# Designing a minibinder against a VOC domain-containing protein

The target was a VOC domain-containing protein.

Target sequence: MTKPSFSHLLQIFPCPDLHVTADFYRKIGFQAIPYLQSTEPHICLYRDNIELVLTQSVLERFFPNRLQYGYGYDAYFITEKQAAMQQELVDAGITIVRPLMTTDYGNKEFVFEDIDGRWIAVGNKLS

Starting binder: GFRVYESKKGRIFVYLYKREKDRRGREVDVEDSLGNAPASEALSPDFQKSAIEKAEELKKEGYLPEEAKERLRELIEEELRKS

Predicted complex (target, then binder):
Amino acid sequence: MTKPSFSHLLQIFPCPDLHVTADFYRKIGFQAIPYLQSTEPHICLYRDNIELVLTQSVLERFFPNRLQYGYGYDAYFITEKQAAMQQELVDAGITIVRPLMTTDYGNKEFVFEDIDGRWIAVGNKLS
Amino acid sequence: GFRVYESKKGRIFVYLYKREKDRRGREVDVEDSLGNAPASEALSPDFQKSAIEKAEELKKEGYLPEEAKERLRELIEEELRKS
Repeated sequence: MTKPSFSHLLQIFPCPDLHVTADFYRKIGFQAIPYLQSTEPHICLYRDNIELVLTQSVLERFFPNRLQYGYGYDAYFITEKQAAMQQELVDAGITIVRPLMTTDYGNKEFVFEDIDGRWIAVGNKLS
Repeated sequence: GFRVYESKKGRIFVYLYKREKDRRGREVDVEDSLGNAPASEALSPDFQKSAIEKAEELKKEGYLPEEAKERLRELIEEELRKS
């Protein structure tokens, strides 16, 4: 008998303004599918194997993890093509807050900042 | 078709949408941006021309019919009345 299992995770991003944030992620290749008539209005974003859900914050201020807690990313996108991905984001005008490097915990990664101030890491572990 | 939204910060966002199937096979509207402007500029000729040019580019059509251009203006006017 097969035990039940989870299949995958998606990240939920509360946003001060759904349309502003959705347009930001469109610039980096995400497809946007709105569900604005839902009792919980949201916009689903898709690129490659990444799914994000943008929700409309009722609060006017948003504090990403690094500001709310003093550290931390709000997401970590996995790729083995970090250098090419960094260049794609640079070409799209995206702020790279930490250029591609190998961290002291062994990841080869860079970090970009989204329109709401989130730091998003992009990387993979060294084998 | 066109979709028009006013954001919480008072900007008018305009999209071109088309129906596609999502990864689960459901019919969904996928939206592509045609730009955004403050409410005071959303009916300006420059913004309207820009949005139409982007829509023509996305649909690979030379020019949209006047009915489509009129429909976009109507949707923006309707959205502005809600605020």

All structures and binding outcomes here were computed, and none was measured.

## 1. Mutant R24→Y

R24→Y in the binder was expected to raise affinity for the target. The loop arginine had no lasting partner, whereas tyrosine hydrogen-bonded to target E51, and neighbouring binder R23 gained a hydrogen bond to the backbone of target D48. These bonds probably anchored the loop, and the mutant became the parent sequence for subsequent swaps.

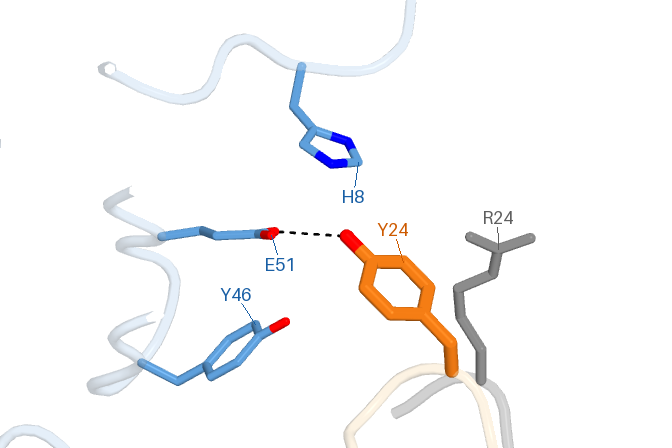
R24→Y with target H8, Y46 and E51, showing the old side chain in gray, the new in orange and target residues in blue. The close-ups each come from a single predicted structure, whose polar contacts are dashed; the description keeps to bonds found in a majority of the models.

## 2. Mutant K8→P + F13→Y + E31→Y

In silico, K8→P + F13→Y + E31→Y sharply lowered affinity. In the parent, K8 lay against target Q56, F13 against target H19, V20 and D23, and E31 against target R26, A32 and P34. The mutant could not be placed reliably and was dropped, with no single swap identifiable as the cause.

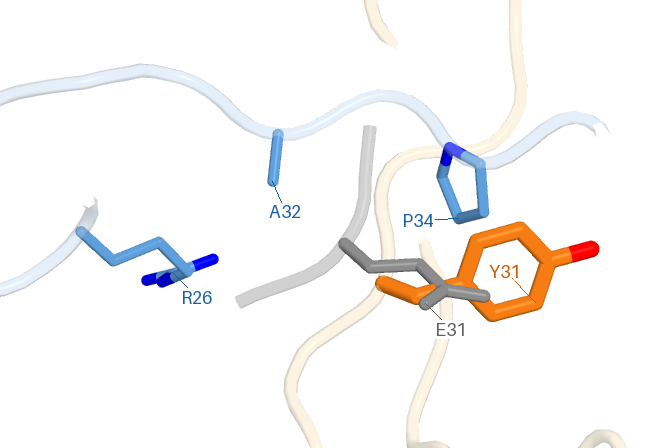
E31→Y with target R26, A32 and P34.

## 3. Mutant Y5→L + K8→T + K9→F

For Y5→L + K8→T + K9→F, the model expected binding to fall steeply. Y5, on the first strand, had rested against target H19 and L36, while loop residues K8 and K9 met target Q56 and grazed target D17, respectively. No dependable complex emerged, perhaps because leucine could not replace the broad aromatic ring, though the loop swaps may have contributed. The parent sequence stayed.

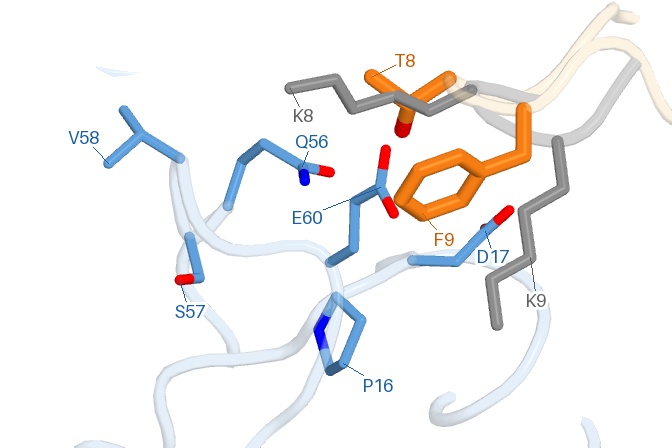
K8→T + K9→F with target P16, D17, Q56, S57, V58 and E60.

## 4. Mutant E70→R

E70→R in the binder was expected to leave affinity about the same. Neither side chain at this second-helix position engaged the target, which probably explained why reversing the charge mattered little. The swap was not kept.

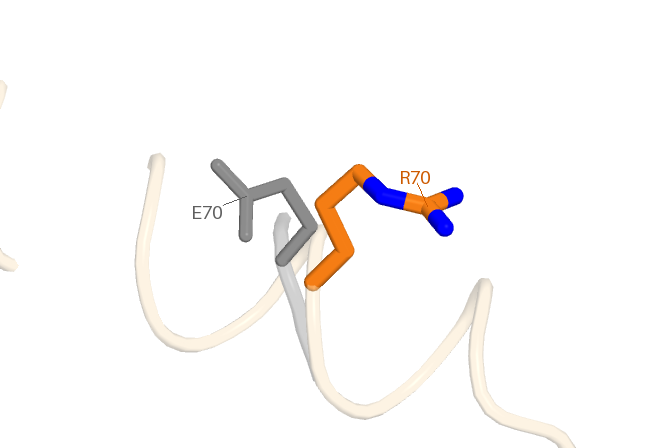
E70→R, with no target residue close enough to draw.

## 5. Mutant F13→T + E31→W

In silico, F13→T + E31→W greatly weakened binding. Threonine removed the second-strand ring that had covered target H19, V20 and D23, while tryptophan added bulk where the third strand paired with the backbone of target A32. Either could have explained the lack of a convincing complex, and both were discarded.

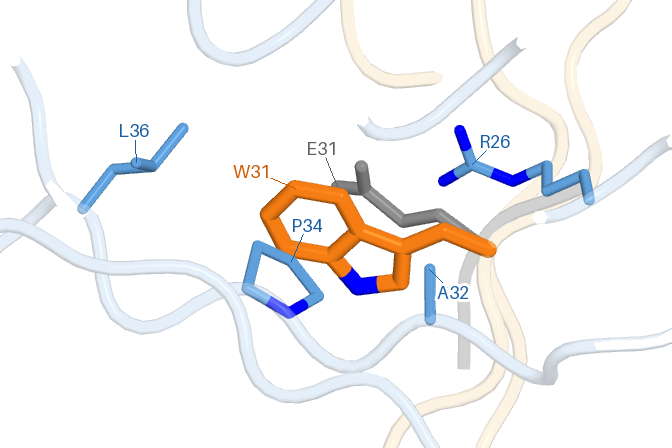
E31→W laid onto the parent's pose, with target R26, A32, P34 and L36.

## 6. Mutant S7→N + Y17→W + D29→N

For S7→N + Y17→W + D29→N, the model expected binding to rise. On the first strand, N7 preserved serine's hydrogen bond to target D17 and also nestled against that residue. Binder position 17 still had no lasting contact, position 29 still skimmed target A32, I33 and P34, and binder F13 lost contact with target D23. The closer fit of N7 was a plausible but unisolated cause. All three swaps entered the parent sequence.

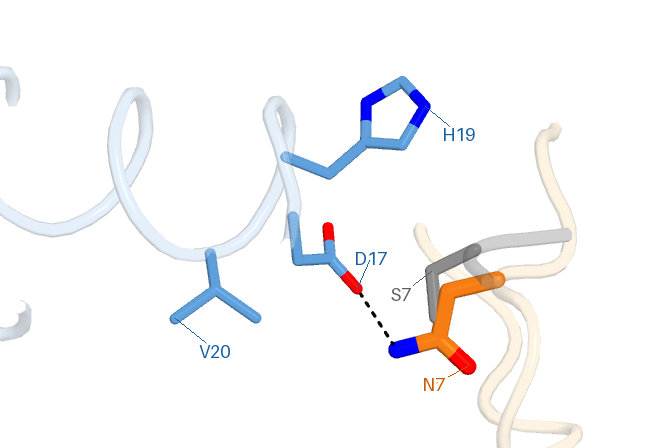
S7→N with target D17, H19 and V20.

## 7. Mutant E31→Y

E31→Y in the binder was expected to lower affinity drastically. The main chain of E31 had hydrogen-bonded to target R26 and the backbone of target A32, and the residue leaned on target P34. Tyrosine alone was enough to leave the binder without a reliable placement. Backbone bonds still depend on the side chain fitting, so the ring may have crowded this junction, or the negative charge near target R26 may have been missed. Glutamate stayed.

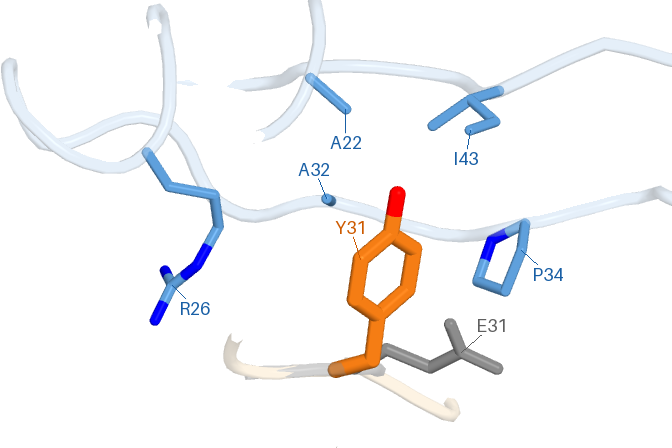
E31→Y with target A22, R26, A32, P34 and I43.

## 8. Mutant L75→K

In silico, L75→K left affinity essentially unaltered. This second-helix position had no sustained contact as leucine or lysine, so the new charge apparently had nothing on the target to act upon. The parent sequence was retained.

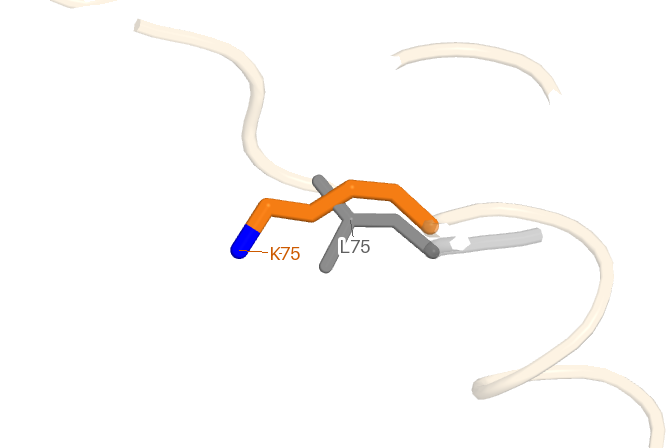
L75→K, with no target residue within drawing range.

## 9. Mutant F2→L + L34→A

For F2→L + L34→A, the model expected binding to strengthen. Neither position, on the first and third strands, engaged the target before or after. Elsewhere, binder R3 gained a hydrogen bond to target H19, Y15 settled against that histidine, and F13 regained target D23, while Y5 lost target L36. The smaller side chains may have let the sheet shift. Both swaps were carried forward.

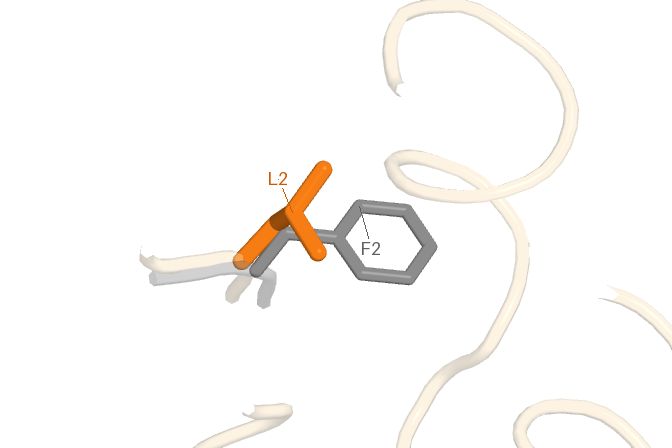
F2→L, with no target residue near enough to show.

## 10. Mutant D22→E + R26→E + E31→K

D22→E + R26→E + E31→K in the binder was expected to cut affinity severely. Binder D22 and R26 had only brushed the target around Y35, but E31 in this parent added a salt bridge with target R26 to its backbone bonds. Repulsion between lysine and that arginine was one likely reason no trustworthy complex appeared, although the swaps were not separated. None was kept.

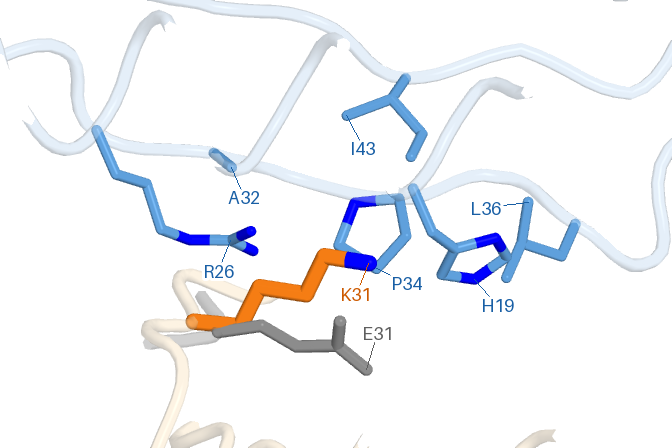
E31→K laid onto the parent's pose, with target H19, R26, A32, P34, L36 and I43.

## 11. Mutant N29→D + V30→S

In silico, N29→D + V30→S lowered affinity. Position 29 remained marginal, but where V30 on the third strand had pressed against target Q31 and I33, serine hardly reached them. Other contacts shifted both ways: binder E20 gained a hydrogen bond to target Q31, for example, while E31 lost its salt bridge. Losing valine's nonpolar surface seemed the likelier cause, and the parent sequence stood.

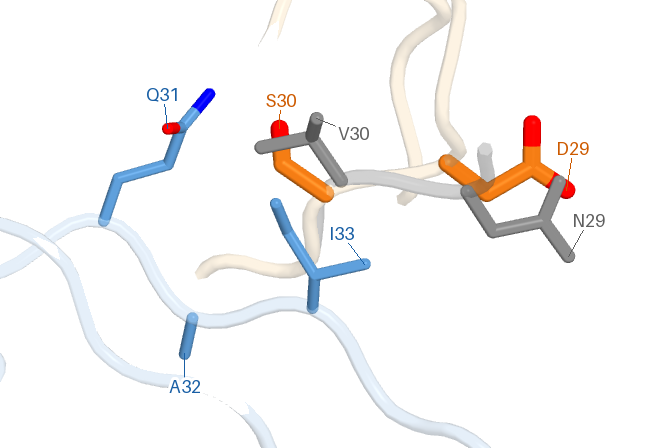
N29→D + V30→S with target Q31, A32 and I33.

## 12. Mutant F13→K + Y15→R + D32→F

For F13→K + Y15→R + D32→F, the model expected binding to plunge. The rings of F13 and Y15 had covered target helix residues H19, V20, D23 and R26, with Y15 hydrogen-bonded to D23, and binder D32 had formed a salt bridge with target R26. The mutant found no credible binding mode and was rejected. Positive charges might have seemed suited to target D23, but apparently could not make up for the lost rings and salt bridge.

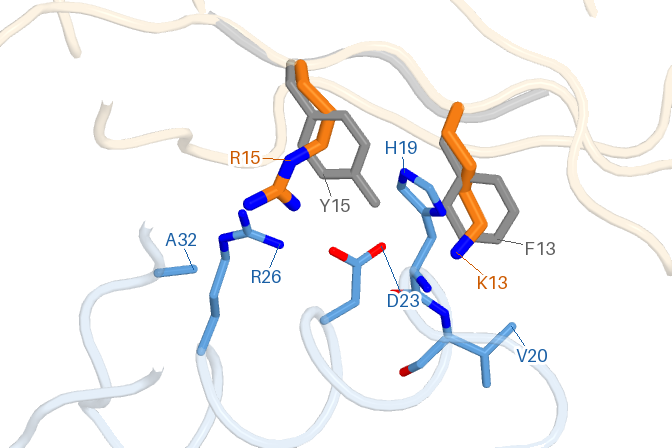
F13→K + Y15→R laid onto the parent's pose, with target H19, V20, D23, R26 and A32.

## 13. Mutant S33→Y

S33→Y in the binder was expected to lower affinity greatly. This third-strand serine had only grazed target D23 and R26, yet with tyrosine the binder's placement became uncertain. There was probably too little room for a ring beside the target helix, so light contact did not imply freedom to vary. Serine stayed.

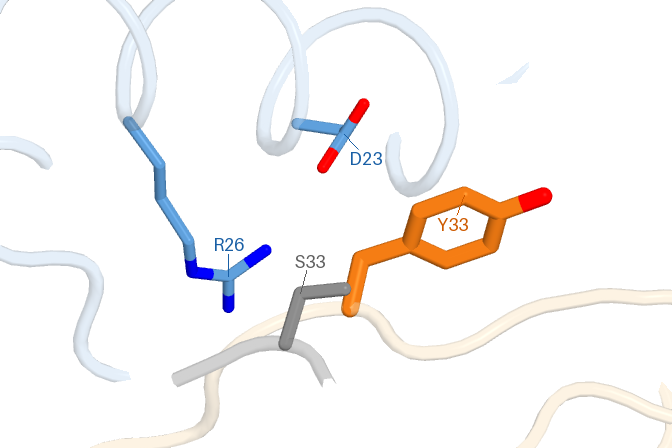
S33→Y with target D23 and R26.

## 14. Mutant N7→F + Y15→H

In silico, N7→F + Y15→H reduced affinity sharply. Phenylalanine could not reproduce asparagine's hydrogen bond to target D17, and histidine may have been too short to reach target D23 as tyrosine had. No well-defined complex resulted, and neither swap was adopted.

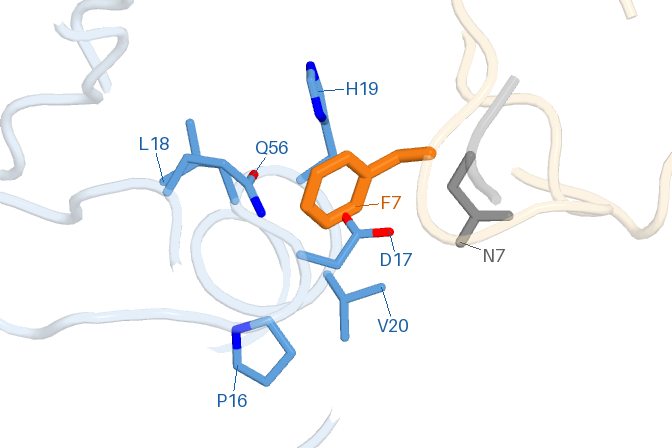
N7→F laid onto the parent's pose, with target P16, D17, L18, H19, V20 and Q56.

## 15. Mutant R3→N

For R3→N, the model expected binding to rise. This first-strand position gave up its hydrogen bond to target H19 and found no new partner. Meanwhile binder Y5 regained target L36 and N7 closed against target D17, although F13 lost target D23. Removing the long arginine may have let nearby residues seat better, but the contacts did not fully explain the gain. This mutant became the parent sequence.

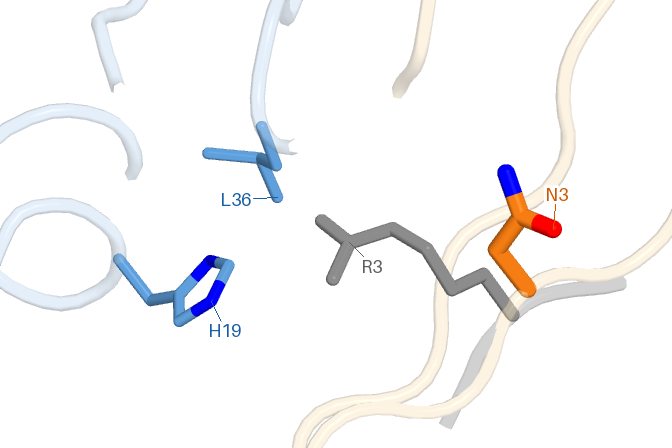
R3→N with target H19 and L36.

## 16. Mutant Y24→I + V30→N + S33→Q

Y24→I + V30→N + S33→Q in the binder was expected to lower affinity steeply. Isoleucine lacked the hydroxyl suited to target E51, asparagine put a polar group where valine had met target I33, and glutamine enlarged the position beside target D23 and R26. Any of these might have explained the uncertain placement, and the mutant was set aside.

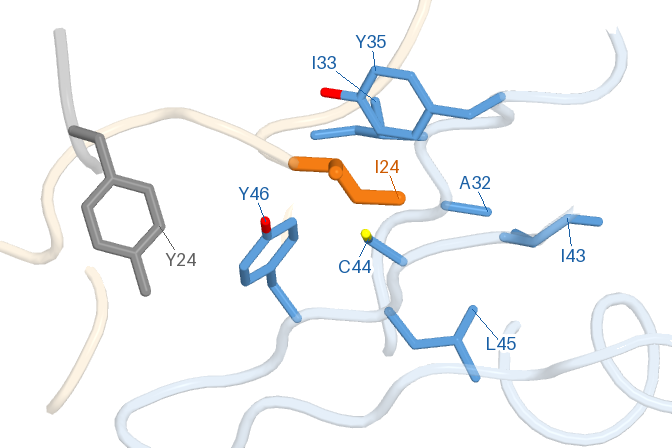
Y24→I laid onto the parent's pose, with target A32, I33, Y35, I43, C44, L45 and Y46.

## 17. Mutant I52→L

In silico, I52→L left affinity roughly intact. It exchanged similar hydrophobic side chains in the first helix, neither in lasting contact with the target. The parent kept isoleucine.

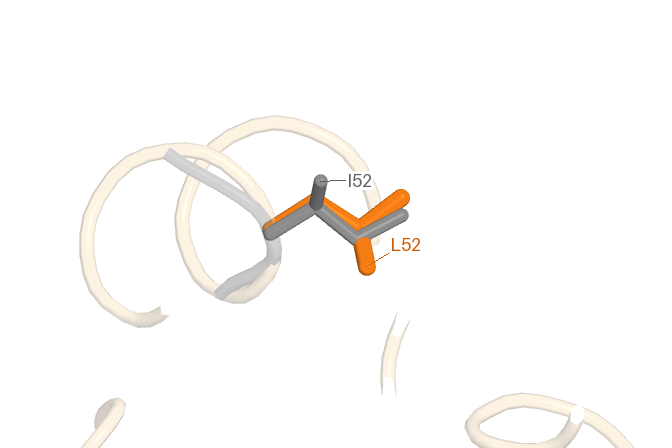
I52→L, with no target residue close enough to appear.

## 18. Mutant Y15→F + R23→F + E31→V

For Y15→F + R23→F + E31→V, the model expected a large fall in binding. Binder Y15 lost the hydroxyl that could bond to target D23, loop residue R23 had lain against target Y46, and E31 had held the backbone pairing with target A32. The mutant had no reliable bound arrangement and was dropped. Position 31 was a suspect, given mutant 7, but the blame could not be apportioned.

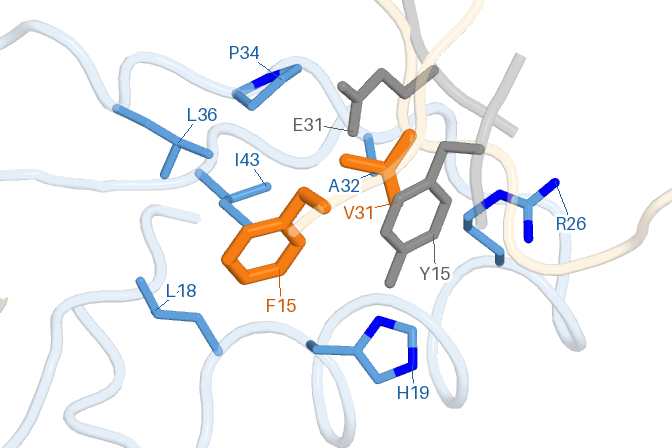
Y15→F + E31→V with target L18, H19, R26, A32, P34, L36 and I43.

## 19. Mutant F13→Q

F13→Q in the binder was expected to weaken binding greatly. Phenylalanine had covered target H19 and V20, whereas glutamine reached only H19. A polar amide was presumably a poor partner for the nonpolar valine, and the swap was not kept.

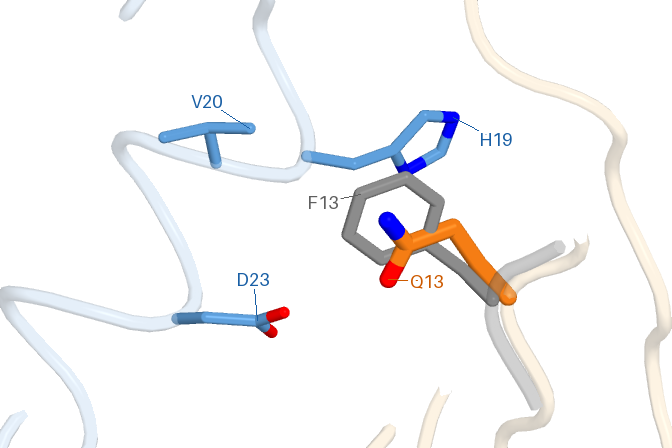
F13→Q with target H19, V20 and D23.

## The resulting design

The best design was mutant 15, carrying F2→L + R3→N + S7→N + Y17→W + R24→Y + D29→N + L34→A. It was predicted to bind far better than the starting binder, with a confidently modelled interface.

Final binder: GLNVYENKKGRIFVYLWKREKDRYGREVNVEDSAGNAPASEALSPDFQKSAIEKAEELKKEGYLPEEAKERLRELIEEELRKS

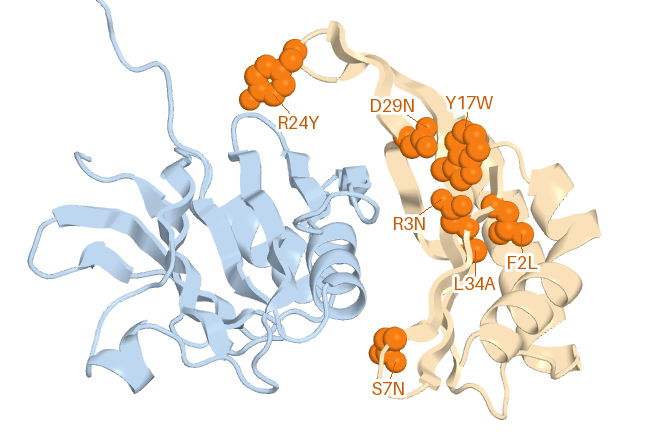
The whole final complex, with the target pale blue, the binder pale orange and side chains that differ from the start as orange spheres.

## What this target wanted from a binder

Around the target helix, the predictions favored aromatic binder residues: F13 over target H19 and V20, Y15 against H19 and R26 with a hydrogen bond to D23, and Y5 against H19 and L36. Along the target strand, they favored compact nonpolar V28 and V30 beside target I33, with E31 pairing to the backbone of target A32.

Polar partners surrounded this core. Binder N7, E20 and Y24 hydrogen-bonded to target D17, Q31 and E51, respectively, while binder D32 formed a salt bridge with target R26 and binder R23 rested on target Y46. At binder position 3, asparagine was preferred to arginine despite the lost hydrogen bond.

The clearest things to avoid, each shown by a single swap, were glutamine at binder position 13 and tyrosine at 31 or 33. Every mutant that replaced F13, Y15, V30 or E31 lost predicted affinity, although Y15 and V30 changed only alongside other residues. Swaps in the binder's helices made little predicted difference.